Side-chain preferences of an antibody Fv against a Roadblock/LC7 protein

The target was a Roadblock/LC7 domain-containing protein from Neptunomonas, and the sequence used may represent one domain of it. The modelled site lay mainly on helices near the two ends of the chain, with a few strand and loop residues, and mixed basic side chains with hydrophobic ones.

Target sequence: MSKILTKLESLAGTQCSVLYSQGQSAFSTFPVEKSRYAKLAYQAFHHIFKHAHRVNTKYDEAHLQIGNERYICFQVAQECFYISLLPPKSDINKAQKVIRGAHKVLTKLHNSTAPT

Starting antibody Fv: VH: QVQLVQSGAEVKKPGASVKVSCKGSGYTDSILFMHWVRQAPGQRLEWIGEILPEEGSVYYNQKFKGRVTLTVDISASTAYMELSSLRSEDTAVYYCAREFLDPEVGSYVGVWGQGTLVTVSS VL: DVVMTQSPLSLPVTPGEPASISCRSSQSLVDRYGNTYLNWYLQKPGQSPQLLIYGASTRASGVPDRFSGSGSGTDFTLKISRVEAEDVGVYYCMQDFHNTPTFGQGTKVEIK

The predicted pose of the binder on its target:
């Protein structure tokens, strides 16, 4: 479990998050019992971005509301997706700002798993 | 509040190695990189590399061709930069510097150590 | 590597007068979210660099409001509205967006 993700979650007000790099869960704070949900969310977002990019390559953020839980995905790089779980009544604007401000840190984490 | 205190000046011969230390509070903040930068006499600042303290991930400037090693001792709150196979052109002041994150603006390098002069002469 | 080009390289100023320093990057310093990774530093004689401006236009804590930064993309400017004797030194711009962070050549500001 990455302490970098835990710190970002504290600043953003998110519950847990995962960085998918090259199709793999590289860093995650999702508890083991929720790891299947994190993978399902990734698969959904990957399909959403794949189809959206056929129309416009500028799409790099998507939201899924499932019951009372909100998943937000940022496509940080071509094969890098950062997915956050927001609790009910979260400040979505604050979470978006914090995560967007952390883009460079997230990119560096991605590169640490797949050196270029 | 981060303050960075570096080890003292060093005089080395060509071919030797040097290890510069950088002590500061807050090395348990895993979201922020520690950077190393040098400045040769009369030259611009030159980035050497960066490390995530607890994760240990490192990124180096290719110019140094594997001669540099960055490490952190979390329990001692101390970062280290080791440069091997020293040459006369490595004579410079070496700085550590701490990265910060402003959620509205992004990340930036904010606080610098006082610098460590490394002199390489035969 | 991204080339950072400052002008002028030497800037003699009269106390109380404004000063302006330009920095140009060979590539854009703006990420997809609009964050700009351009910093300005002052290095006083015998000292380490001191942060003045980050994110192109945000003053660091404790920096006087006579210092301001502007610009976007590849062209950036640091302005000092009224130069004081304590402002002498070498000013550097820095990009920290691309793989290898790079610095400008420096602009030496002196009181004439």
């Amino acid at each position: 479990m990455s302490k970098i993700l835990t710190k970002l979650e504290s600043l953003a007000g998110t519950q847990c998050s995962v960085l998918y790099s090259q199709g793999q869960s590289a860093f995650s704070t999702f508890p083991v019992e929720k790891s299947r949900y994190a993978k399902l969310a990734y698969q959904a977002f990957h399909h959403i971005f794949k189809h959206a990019h056929r129309v416009n390559t500028k799409y790099d953020e998507a939201h899924l509301q499932i019951g009372n839980e909100r998943y937000i995905c940022f496509q940080v790089a071509q094969e890098c997706f950062y997915i956050s779980l927001l609790p009910p009544k979260s400040d979505i604007n604050k979470a978006q700002k914090v995560i967007r401000g952390a883009h460079k840190v997230l990119t560096k984490l991605h590169n640490s798993t797949a050196p270029t | 509040q981060v303050q960075l205190v570096q080890s003292g000046a060093e005089v080395k011969k060509p071919g030797a190695s040097v290890k510069v230390s950088c002590k500061g509070s807050g090395y348990t903040d895993s979201i922020l990189f520690m950077h190393w930068v040098r400045q040769a006499p009369g030259q611009r600042l030159e980035w050497i590399g960066e490390i995530l303290p607890e994760e240990g991930s490192v990124y180096y400037n290719q110019k140094f061709k594997g001669r540099v090693t960055l490490t952190v001792d979390i329990s001692a709150s101390t970062a280290y930069m080791e440069l091997s196979s020293l040459r006369s052109e490595d004579t410079a002041v070496y700085y550590c510097a701490r990265e910060f994150l402003d959620p509205e603006v992004g990340s930036y390098v904010g606080v610098w150590g006082q610098g460590t002069l490394v002199t390489v002469s035969s | 590597d991204v080339v950072m080009t400052q002008s002028p390289l030497s800037l003699p100023v009269t106390p109380g007068e404004p000063a302006s320093i330009s920095c140009r990057s060979s590539q854009s310093l703006v990420d997809r979210y609009g964050n700009t990774y351009l910093n300005w530093y002052l290095q006083k004689p015998g000292q380490s660099p001191q942060l003045l401006i980050y994110g192109a236009s945000t003053r660091a804590s404790g920096v006087p409001d006579r210092f301001s930064g502007s610009g976007s993309g590849t062209d950036f400017t640091l302005k000092i509205s009224r130069v004081e004797a304590e402002d002498v030194g070498v000013y550097y711009c820095m990009q920290d967006f691309h793989n290898t962070p790079t610095f400008g050549q420096g602009t030496k500001v002196e009181i004439k």

All structures and binding outcomes described here were predicted by computer, and none was measured. Numbering runs sequentially along each chain and follows no antibody scheme. Binder residues are marked heavy-chain or light-chain, and unmarked residues belong to the target. In each round a variant was compared with the parent, the best design up to that point.

1. The first mutation was S to D at heavy-chain position 30, in CDR-H1, where the serine had hydrogen-bonded to the backbone of target K3 and rested against I4. Predicted affinity increased greatly, and the variant became the parent. The aspartate had no stable contact, but elsewhere heavy-chain E55 met F27, and heavy-chain S57 and S107 formed hydrogen bonds to target S112 and K104, respectively. The gain may have come from these adjustments or from added negative charge near a basic surface.

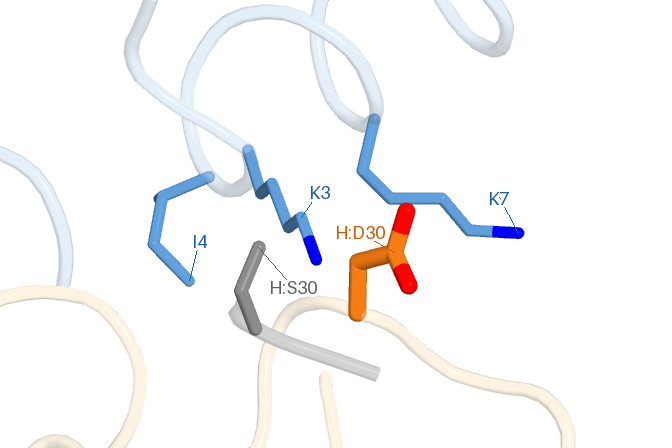
Heavy-chain S to D at position 30, with the old side chain in gray, the new one in orange and target K3, I4 and K7 in blue. Each close-up shows one of several predicted models, with close polar atoms joined by dashes; only those that persist from model to model count as bonds in the text.

2. In CDR-L1, N to G at light-chain position 35 removed a side chain from a residue that had hydrogen-bonded to the backbone of target R100. The calculation strongly disfavored the mutation, and the parent was kept. No reliable bound structure emerged, so any explanation is tentative: glycine may have left a gap or made the loop too flexible.

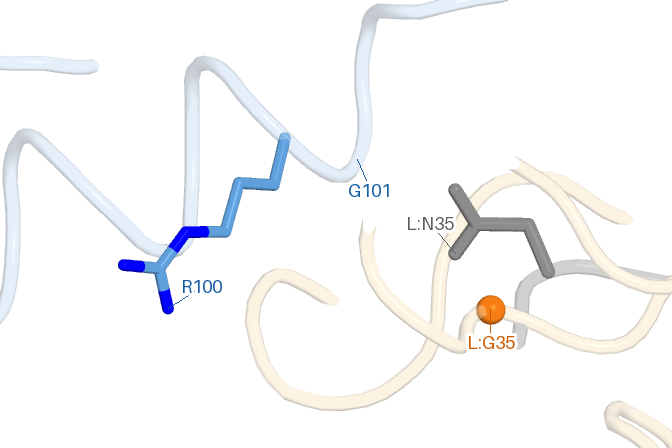
Light-chain N to G at position 35, with target R100 and G101.

3. This round combined E to D at heavy-chain position 104 (CDR-H3) with T to P at light-chain position 100 and P to Y at light-chain position 101 (both CDR-L3). Only the glutamate had held a steady contact, a salt bridge to target K97. Predicted affinity was essentially unchanged, and none of the three was retained. The aspartate preserved the bridge, the new proline stayed clear of the target, and the tyrosine only grazed K104 and K108.

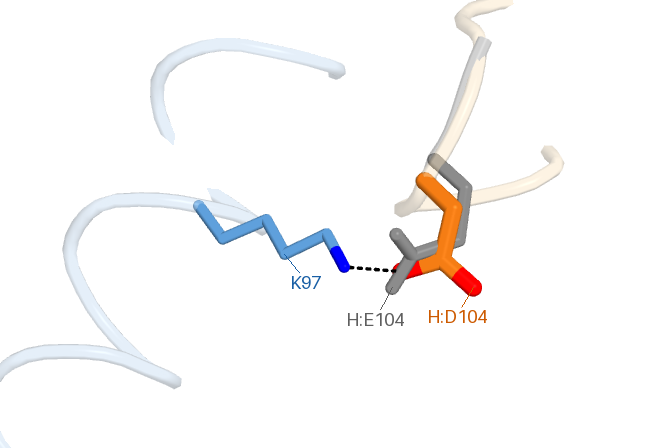
Heavy-chain E to D at position 104, with target K97.

4. Three heavy-chain mutations came together: E to S at position 55 and V to P at position 58 in CDR-H2, and L to F at position 101 in CDR-H3. The glutamate had hydrogen-bonded to target S2 and touched F27, the valine had no lasting contact, and the leucine had lain against A102. The set was computed to be favorable and was carried forward. Neither new CDR-H2 residue engaged the target steadily, although heavy-chain E54 gained hydrogen bonds to S2 and the K3 backbone. The phenylalanine reached L8, L11, V98, G101 and A102. This round alone could not apportion the credit.

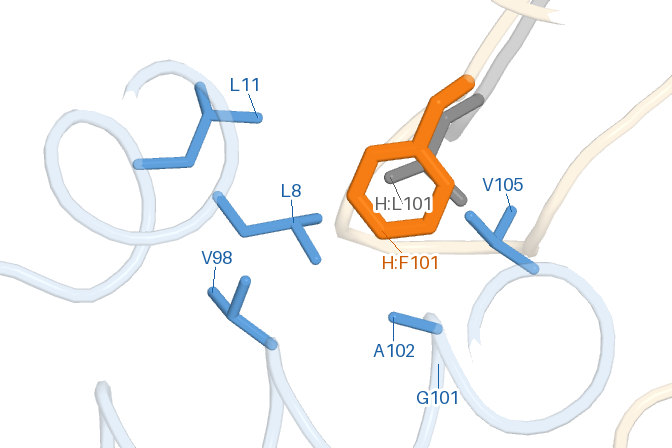
Heavy-chain L to F at position 101, among target L8, L11, V98, G101, A102 and V105.

5. E to D at heavy-chain position 104 was next made alone, shortening the partner of target K97. The calculation was indifferent, and the glutamate stayed. The salt bridge persisted, suggesting that either length of acidic side chain could reach the flexible lysine.

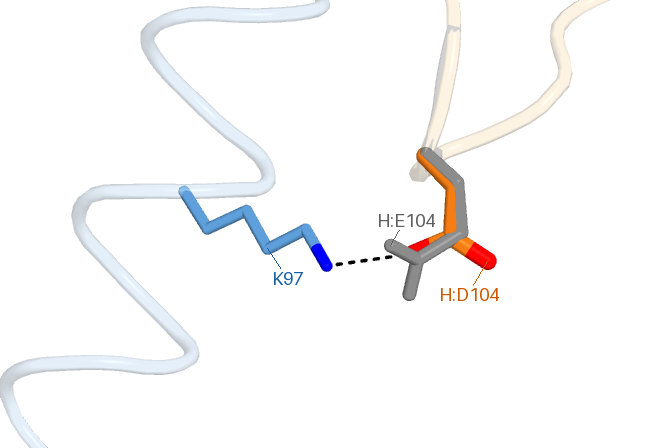
Heavy-chain E to D at position 104, beside target K97.

6. N to L at light-chain position 35 replaced the hydrogen-bond partner of the R100 backbone with a nonpolar residue of similar size. It was computed to be neutral and was not adopted. The leucine settled against target G101, so the hydrogen bond appeared dispensable when a comparable side chain filled the space.

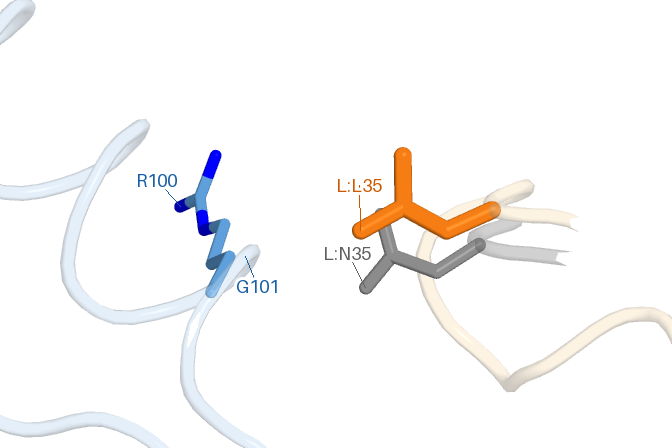
Light-chain N to L at position 35, with target R100 and G101.

7. L to I at heavy-chain position 52 altered a CDR-H2 residue nestled against target I4, F27 and L109. Predicted affinity hardly moved, and the parent stood. The isoleucine made only glancing contact with I4, K108, L109 and S112, and the contacts did not explain why this looser fit carried no clear cost.

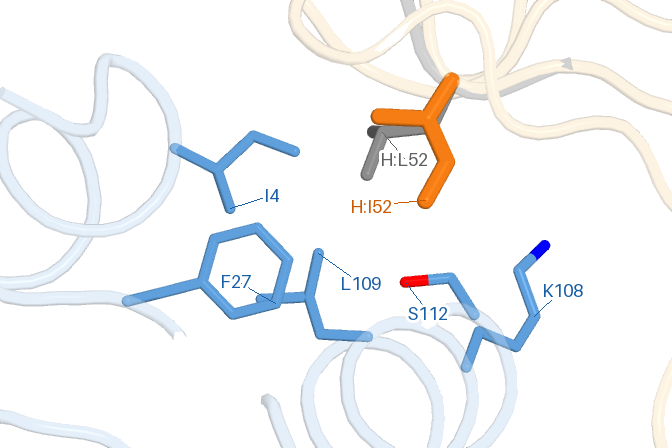
Heavy-chain L to I at position 52, with target I4, F27, K108, L109 and S112.

8. L to I at heavy-chain position 32 and G to A at heavy-chain position 106 accompanied R to K at light-chain position 32. The leucine had touched target I4 and the glycine had skimmed G101, while the arginine had formed a salt bridge with D60 and hydrogen bonds to the Q75 and V76 backbones. The combination was neither favored nor disfavored by the calculation and was set aside. The isoleucine met V105, the alanine still skimmed G101, and the lysine kept the D60 and Q75 interactions. Conserving the positive charge probably preserved most of the arginine's role.

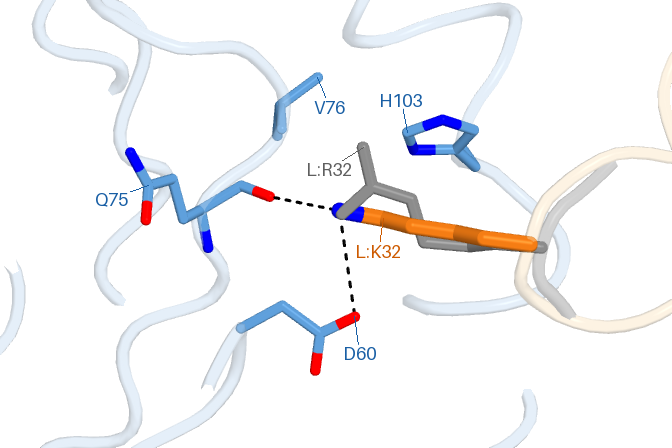
Light-chain R to K at position 32, with target D60, Q75, V76 and H103.

9. G to K at heavy-chain position 106 put a long, charged side chain where CDR-H3 had only brushed target G101. This was predicted to weaken binding greatly and was rejected. The lysine found no stable partner and the Fv shifted, losing contacts with V98, H103 and D60. Since alanine had been tolerated in round 8, the likely difficulty was bulk, or positive charge beside a basic helix.

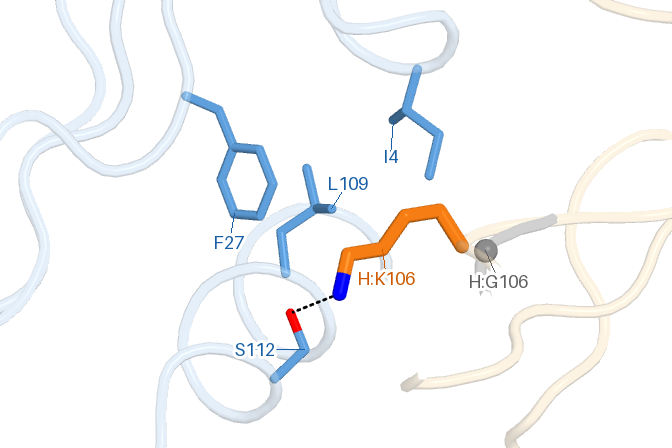
Heavy-chain G to K at position 106, with the old binder laid onto the new pose and target I4, F27, L109 and S112 drawn.

10. The mutations were L to V at heavy-chain position 52, F to Y at heavy-chain position 101 and D to T at light-chain position 96 (CDR-L3). The leucine had contacted target I4, F27 and L109, and the phenylalanine the patch around V98 and A102. The aspartate had held K104 through a salt bridge and a backbone hydrogen bond. Predicted affinity decreased, leaving the parent in place. The tyrosine kept the ring's contacts and added hydrogen bonds to the V98 and A102 backbones, but the valine touched only S112 and the threonine scarcely reached K104. The lost salt bridge was a plausible cause, though it was not isolated.

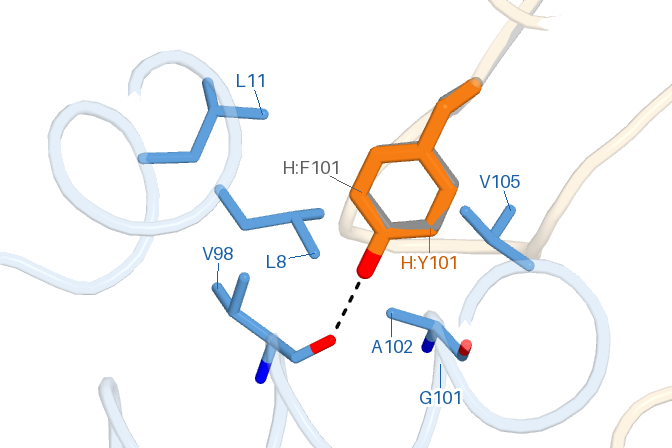
Heavy-chain F to Y at position 101, among target L8, L11, V98, G101, A102 and V105.

11. V to A at heavy-chain position 105 was joined by Y to D at light-chain position 33 and N to L at light-chain position 35. The valine had no steady contact, the tyrosine had hydrogen-bonded to target D60 and lain against D60, R100 and H103, and the asparagine had bonded to the R100 backbone. The set was computed to be unfavorable and was dropped. The alanine remained unengaged, the aspartate formed a salt bridge with R100, and the leucine met G101. As that leucine had been neutral alone, one reasonable inference was that a new ion pair could not replace the tyrosine's broad contact.

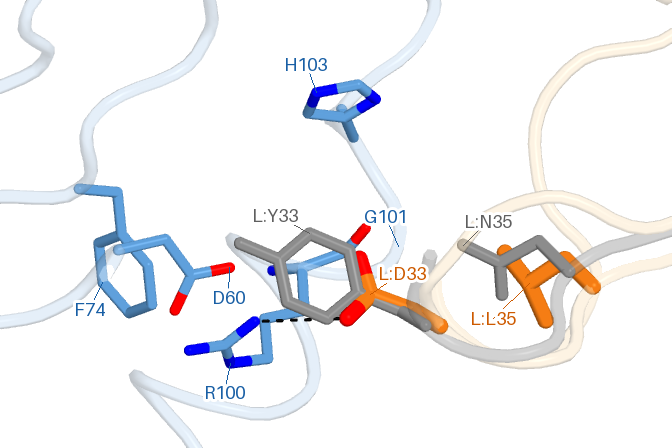
Light-chain Y to D at position 33 and N to L at position 35, with target D60, F74, R100, G101 and H103.

12. N to W at light-chain position 35 exchanged the partner of the R100 backbone for a large aromatic residue. Predicted affinity decreased sharply, and the asparagine was kept. Like leucine, the tryptophan touched target G101, but heavy-chain F101 lost V98 and light-chain R32 lost its bond to the Q75 backbone. Taken with glycine and leucine, this suggested a space suited to a medium-sized side chain.

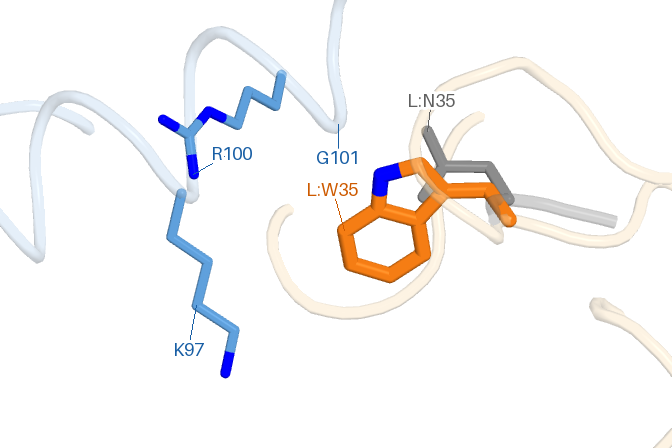
Light-chain N to W at position 35, with target K97, R100 and G101.

13. F to L at heavy-chain position 101 restored the starting residue in place of a ring that had contacted target L8, L11, V98, G101 and A102. The mutation was predicted to strengthen binding, giving a new parent. The leucine touched only A102, while heavy-chain S57 gained a hydrogen bond to the S112 backbone. The local contacts did not account for the gain, although the ring may have been a tight fit. The benefit in round 4 thus appeared to belong to one or both CDR-H2 mutations.

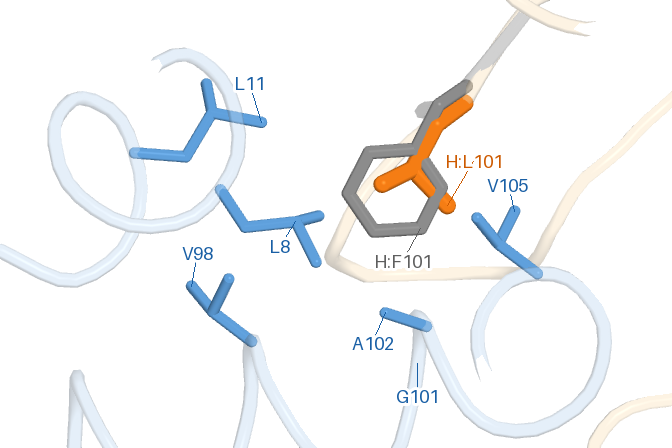
Heavy-chain F to L at position 101, among target L8, L11, V98, G101, A102 and V105.

14. Three acids were replaced: D to Q at heavy-chain position 29, E to T at heavy-chain position 54 and D to Q at light-chain position 31. The first had no stable contact. The second had touched target S2 and F27 and hydrogen-bonded to S2 and the K3 and I4 backbones, and the third had rested on H103. The variant was strongly disfavored by the calculation and was discarded. It could not be placed on the target with confidence. Loss of the hydrogen bonds or of negative charge may have contributed, but no single mutation could be blamed.

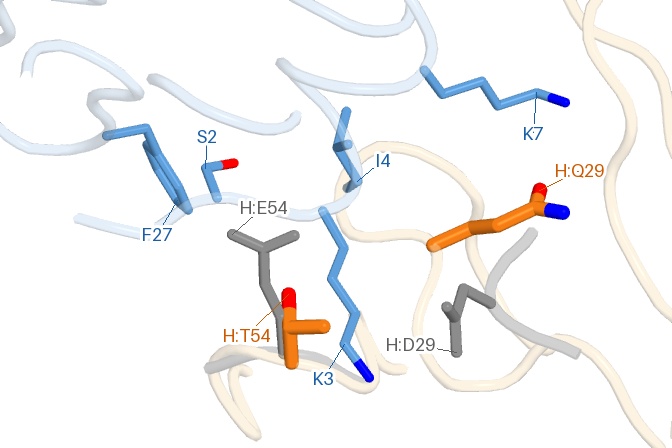
Heavy-chain E to T at position 54 and D to Q at position 29, with the variant laid onto the earlier design's pose beside target S2, K3, I4, K7 and F27.

15. E to D at heavy-chain position 104 was made on the current parent, whose glutamate had lain against target K97 in a salt bridge. Predicted affinity stayed about level, and the parent was retained. The aspartate made the same contacts, again implying that side-chain length mattered little here.

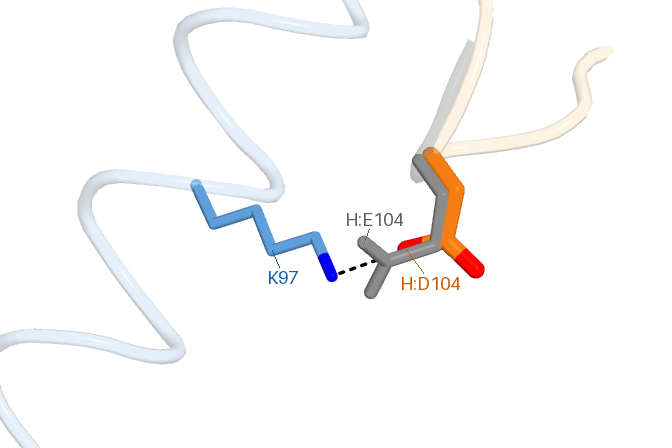
Heavy-chain E to D at position 104, shown with target K97.

The best design was the parent from round 13, whose predicted affinity was far above that of the start. It carried three heavy-chain mutations: S to D at position 30, E to S at position 55 and V to P at position 58. None made steady contact with the target, so their effects were probably indirect.

Final design: VH: QVQLVQSGAEVKKPGASVKVSCKGSGYTDDILFMHWVRQAPGQRLEWIGEILPESGSPYYNQKFKGRVTLTVDISASTAYMELSSLRSEDTAVYYCAREFLDPEVGSYVGVWGQGTLVTVSS VL: DVVMTQSPLSLPVTPGEPASISCRSSQSLVDRYGNTYLNWYLQKPGQSPQLLIYGASTRASGVPDRFSGSGSGTDFTLKISRVEAEDVGVYYCMQDFHNTPTFGQGTKVEIK

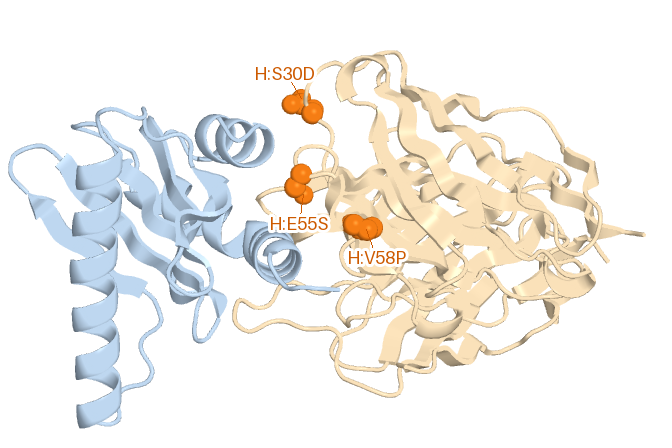
The whole final complex, with the target in pale blue, the binder in pale orange and side chains that differ from the start as orange spheres.

Overall, the predictions favored acidic residues facing the target's lysines. Heavy-chain E50 and E99 paired with K108, and either acid at heavy-chain position 104 paired with K97. Heavy-chain E54 hydrogen-bonded to the target's N-terminal residues. Heavy-chain L32, F33, L52, L101 and P103 covered the hydrophobic surface, with leucine preferred to phenylalanine at position 101 despite its fewer contacts. In the light chain, the favored pattern was a basic residue at position 32 for target D60, tyrosine at position 33 against target R100 and H103, and a medium-sized residue at position 35. The calculation disfavored glycine or tryptophan at light-chain position 35 and lysine at heavy-chain position 106. It also disfavored combinations that removed light-chain Y33, light-chain D96, or heavy-chain E54 along with other acids.